# Shaping a Nanobody Interface Against RaiA

The target is the bacterial ribosome-associated translation inhibitor RaiA: MVSRPLLSTFRPLLLKCMYINIQPKSMELTDAVKSYCEEKFHMLEKYYDHIEEINCELGMTSRKHNKGSIYTCTGHLFVPGKDFYVEKQEEDLYKAIDKVKDHLQEMLVDWKEKKRG

The starting binder is a 125-residue nanobody: EVQLVESGGGLVQPGGSLRLSCAASRFTLSVYYNYWVRQAPGKGLEWVSEINQEGFAIKYPDSVKGRFTISRDNAKNTLYLQMNSLRPEDTAVYYCAAKAQSRSGSFDFSDFDYRGQGTLVTVSS

The site combines a strand region of the target, from Lys82 to Gln89, with a helix face running from His103 to Lys114. The binder's CDR1 loop lies mainly against the helix, CDR2 meets the strand, and CDR3 reaches both. Residues are numbered sequentially along each chain, not by an antibody convention. All structures and binding effects described here are computed, not measured.

## Round 1: R103K

Introduced into this binder, R103K is predicted to be a neutral change for binding. Arg103, in CDR3, only grazes the target's Asp83, and lysine makes no lasting contact at all. The edit keeps the positive charge at a peripheral position, so there is probably little to gain or lose. The starting design is retained.

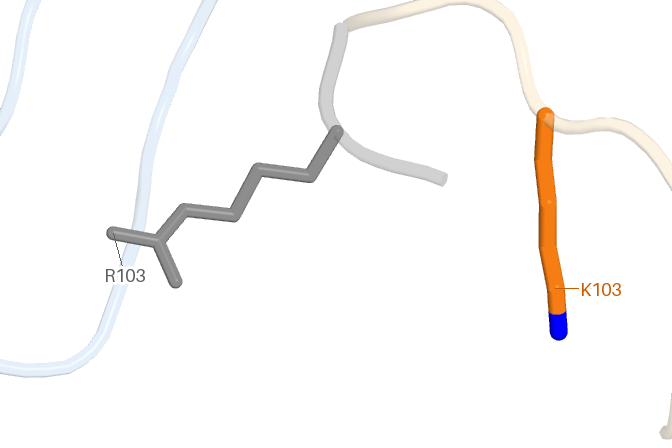
R103K, with the old side chain (gray) laid onto the pose of the new (orange); target residues, otherwise blue, are too distant to be drawn. These views use one predicted model apiece and draw its polar contacts as dashes; the description keeps to bonds found in a majority of the models.

## Round 2: D113R

Given D113R, the model expects greatly diminished binding. Asp113, in CDR3, forms a salt bridge with the target's Lys82 and a backbone hydrogen bond to its Lys114. The variant cannot be placed reliably on the target. A likely reason is that arginine removes the ion pair and brings a positive charge close to both lysines. Asp113 stays.

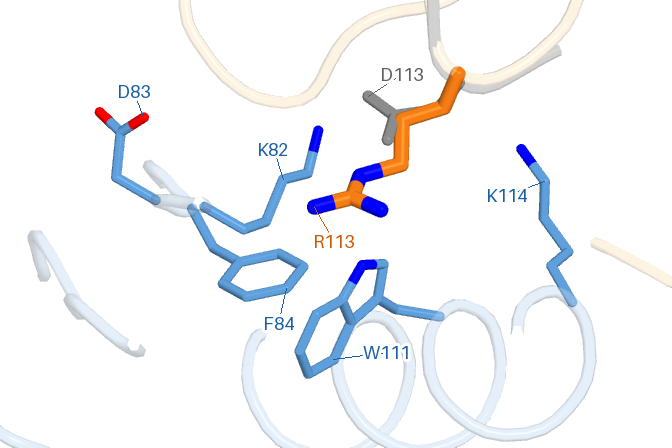
D113R laid onto the earlier pose, near target Lys82, Phe84, Trp111 and Lys114.

## Round 3: E54W

E54W appears highly detrimental to predicted binding. Glu54, in CDR2, rests against the target's Lys88 and hydrogen-bonds to the backbone of Gln89 beside it. With tryptophan, no dependable binding arrangement emerges. The large, uncharged ring may fit poorly along the strand, and it gives up the negative charge that complements the lysine. The edit is dropped.

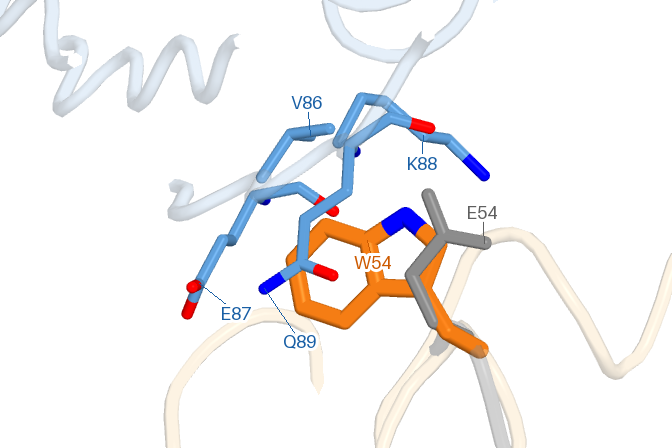
E54W laid onto the earlier pose, beside target Val86, Glu87, Lys88 and Gln89.

## Round 4: Y32N

Bearing the Y32N substitution, the binder is predicted to bind the target far less strongly. Tyr32, in CDR1, lies against Met107 of the target helix and hydrogen-bonds to Asp110 a turn further along. The variant's position is uncertain. Asparagine can form hydrogen bonds, but it probably lacks both the reach and the nonpolar surface of tyrosine. Tyr32 is kept.

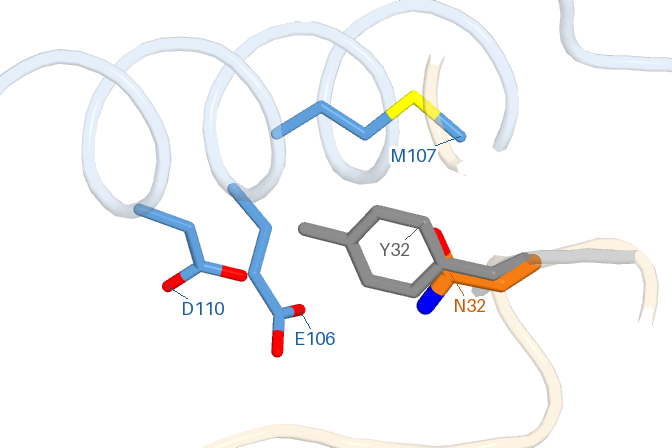
Y32N superimposed on the earlier pose, with target Glu106, Met107 and Asp110.

## Round 5: F27N/S30R

Introduced together, F27N/S30R are a predicted setback for binding. Both positions lie at the margin of the CDR1 contact, where Phe27 brushes the target's Asp110, and Ser30 its Lys88 and His103. The variant has no well-defined placement, and such faint contacts do not explain the loss. Removing an aromatic ring or adding a long cation might disturb the loop, but the effects cannot be separated. Neither edit is kept.

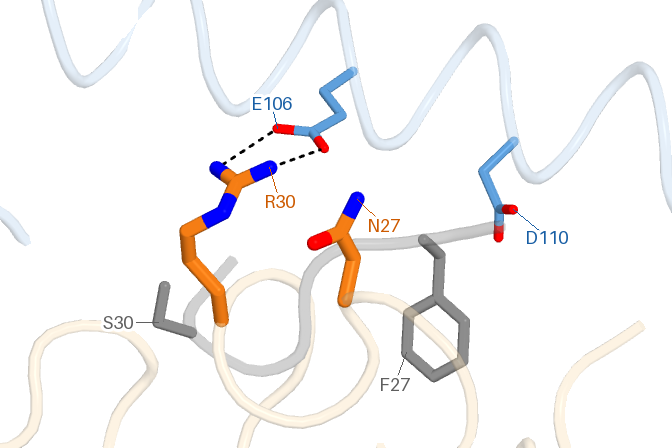
F27N/S30R, with target Glu106 and Asp110.

## Round 6: Y32M

Given Y32M, binding is expected to fall sharply. Methionine preserves some hydrophobic bulk at this CDR1 position, but it cannot donate tyrosine's hydrogen bond to the target's Asp110, and the complex is no longer modelled with confidence. Taken with Y32N, this suggests that neither polarity nor hydrophobicity alone replaces a rigid ring tipped with a hydroxyl. Tyr32 remains.

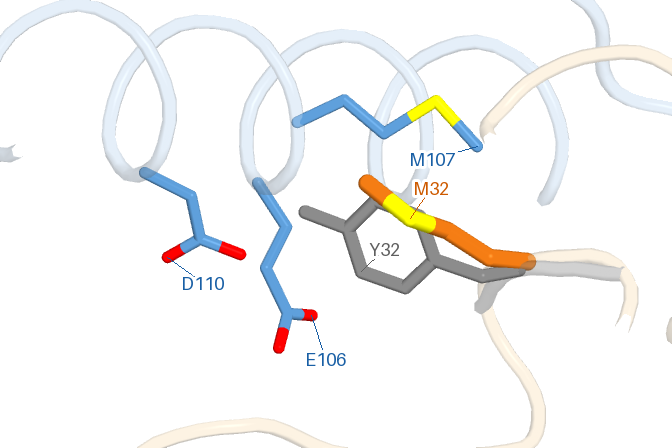
Y32M laid onto the earlier pose, with target Glu106, Met107 and Asp110.

## Round 7: E54D/F56N

E54D/F56N appears beneficial to binding in the model. In CDR2, Asp54 preserves glutamate's packing against the target's Lys88 and its hydrogen bond to the Gln89 backbone, while adding a salt bridge to that lysine. Where the binder's Phe56 leaned on Gln89, Asn56 now hydrogen-bonds to it.

Short polar side chains seem well matched to this polar end of the strand, although neither edit can be credited alone. Both are carried forward in the best design so far.

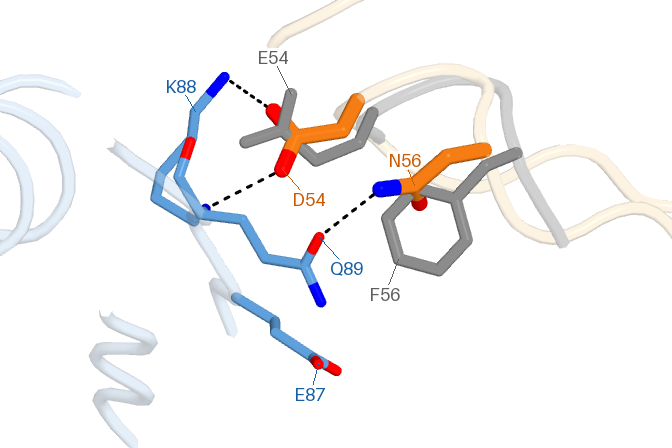
E54D/F56N, with target Glu87, Lys88 and Gln89.

## Round 8: S30T/Y32K

Bearing S30T/Y32K, the binder is predicted to bind much more weakly than the best design so far. In CDR1, Ser30 only skims the target's His103, whereas Tyr32 engages its Met107 and Asp110. Lysine could in principle pair with that aspartate, yet no reliable pose results. Loss of the tyrosine would fit the earlier rounds, though threonine may also contribute. Both edits are set aside.

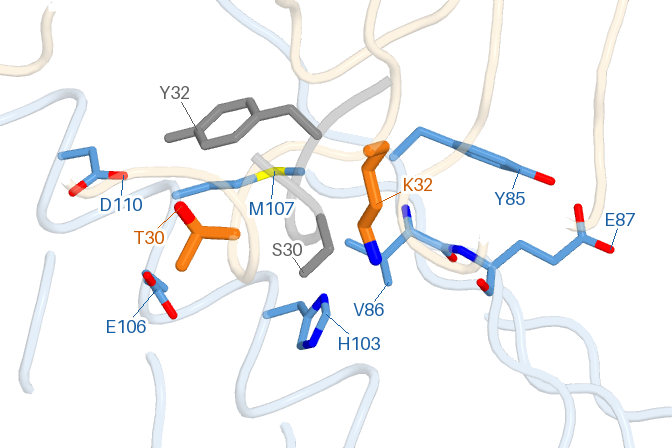
S30T/Y32K laid onto the earlier pose, with target residues including His103, Met107 and Asp110.

## Round 9: Y114K

Introduced into this binder, Y114K is a setback for computed binding. The binder's Tyr114, in CDR3, lies against the target's Lys114. Its replacement gives up that contact and forms a salt bridge with the target's Asp110, while the binder's Thr28 gains a backbone hydrogen bond to target Glu106.

New polar contacts need not repay lost packing. The ring may be more useful against the target lysine's hydrocarbon stem than another positive charge is beside it. Tyr114 stays.

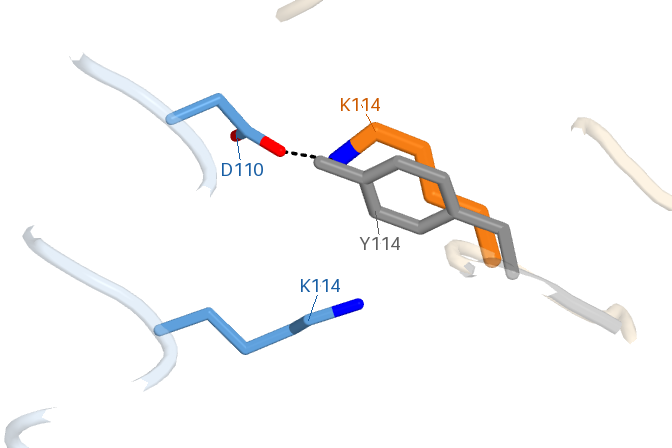
Y114K in the binder, with target Asp110 and Lys114.

## Round 10: S30D/Y32R

Given S30D/Y32R, the model expects severely diminished binding. These CDR1 edits put an acid at the marginal position 30 and remove the tyrosine that meets target Met107 and Asp110. The variant's placement is too uncertain to assign new contacts. Arginine, like lysine, seems a poor substitute for the aromatic ring, although Asp30 could share responsibility. Neither edit is retained.

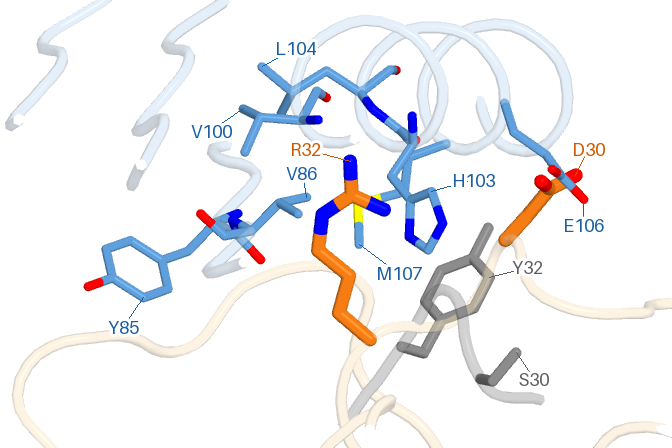
S30D/Y32R superimposed on the earlier pose, with target residues including His103, Glu106 and Met107.

## Round 11: S102Y

S102Y appears beneficial to predicted binding. Ser102, in CDR3, has no persistent contact with the target, whereas Tyr102 packs against the target's Tyr85. The larger side chain probably covers aromatic surface that serine cannot reach. The edit joins E54D/F56N in the best design so far.

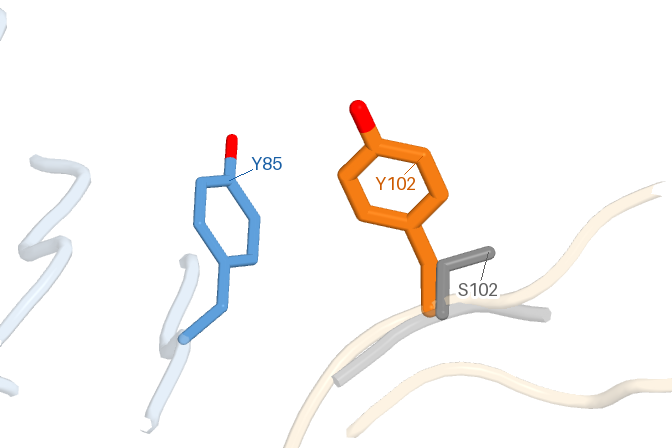
S102Y, with target Tyr85.

## Round 12: Q101G

Bearing the Q101G substitution, the binder is expected to bind the target more strongly. Gln101, in CDR3, touches and hydrogen-bonds to the target's Asp83. Glycine instead bonds to that residue backbone to backbone. The binder's Tyr102 also gains a backbone hydrogen bond to Asp83 and packing against target His76, and the binder's Gln53 now touches target Val86.

Removing a side chain can thus extend an interface. Glycine's small size and conformational freedom plausibly let the loop settle closer to the strand. Q101G is carried forward.

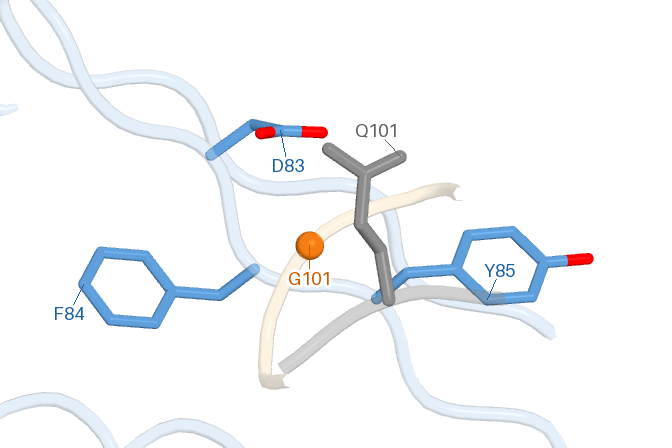
Q101G, with target Asp83, Phe84 and Tyr85.

## Round 13: Y102H

Introduced into this binder, Y102H leaves predicted binding about the same. Histidine reproduces the contacts of the CDR3 tyrosine, lying against the target's His76 and Tyr85 and keeping the backbone hydrogen bond to its Asp83. Considered alongside serine, this suggests that a flat ring matters more here than its exact identity. With no clear gain, Tyr102 is retained.

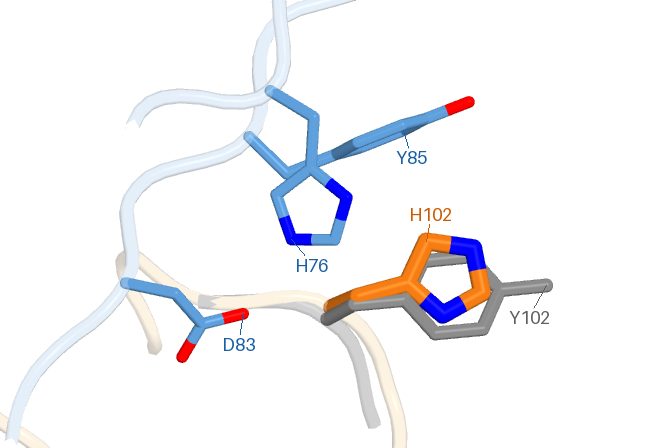
Y102H, with target His76, Asp83 and Tyr85.

## Round 14: A100I

Given A100I, the model expects far weaker binding. Ala100, in CDR3, nestles against the target's Phe84 and Met107, where strand meets helix, and shares a main-chain hydrogen bond with target Tyr85. The isoleucine variant finds no convincing pose. Its branched side chain is probably too large for this space and may push the backbones apart. Ala100 stays.

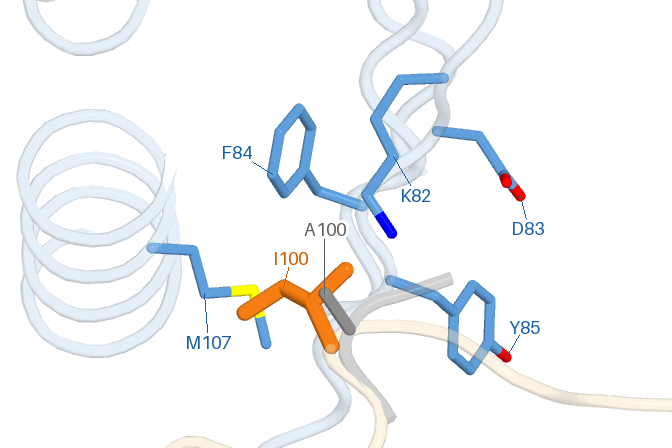
A100I laid onto the earlier pose, with target residues including Phe84, Tyr85 and Met107.

## Round 15: D54R

D54R appears strongly detrimental to modelled binding. Asp54, in CDR2, packs and pairs with the target's Lys88 and hydrogen-bonds to its Gln89 backbone. With arginine, the binder's position becomes unreliable. A long cation would be expected to repel the lysine, and together with E54W the result points to a preference for a compact acid. Asp54 is kept.

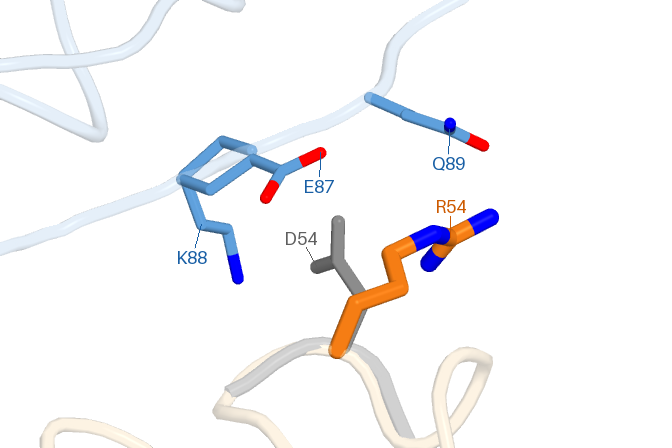
D54R laid onto the earlier pose, with target Glu87, Lys88 and Gln89.

## The resulting design

The best design overall carries E54D/F56N/Q101G/S102Y. It is predicted to bind far better than the starting nanobody, and its interface is modelled with confidence.

Its sequence is: EVQLVESGGGLVQPGGSLRLSCAASRFTLSVYYNYWVRQAPGKGLEWVSEINQDGNAIKYPDSVKGRFTISRDNAKNTLYLQMNSLRPEDTAVYYCAAKAGYRSGSFDFSDFDYRGQGTLVTVSS

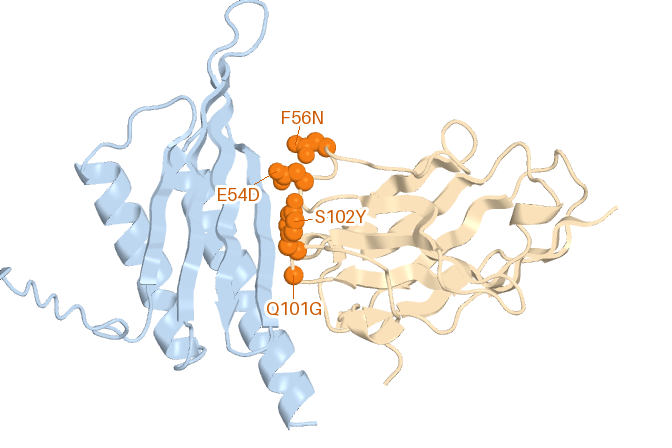
The final complex, with the target pale blue, the binder pale orange and the side chains that differ from the start as orange spheres.

## What RaiA wants from a binder

Along the target strand, the predictions favor close backbone pairing, supported by small binder residues: alanine at 100 and glycine at 101. A ring at 102, either tyrosine or histidine, covers the target's His76 and Tyr85, while the binder's Tyr33 and Gln53 also engage Tyr85. Acids suit the lysines at either end, with binder Asp113 facing target Lys82 and binder Asp54 facing target Lys88. Asp54 is favored in combination with Asn56, which hydrogen-bonds to target Gln89.

Along the helix, the predictions favor binder tyrosines at 32, against target Met107 and Asp110, and at 114, against target Lys114. The binder's Thr28 and Val31 complete this face, though alternatives there are untested.

The changes to avoid, on these predictions, are a positive charge at binder position 54, 113 or 114, added bulk at 54 or 100, and loss of Tyr32.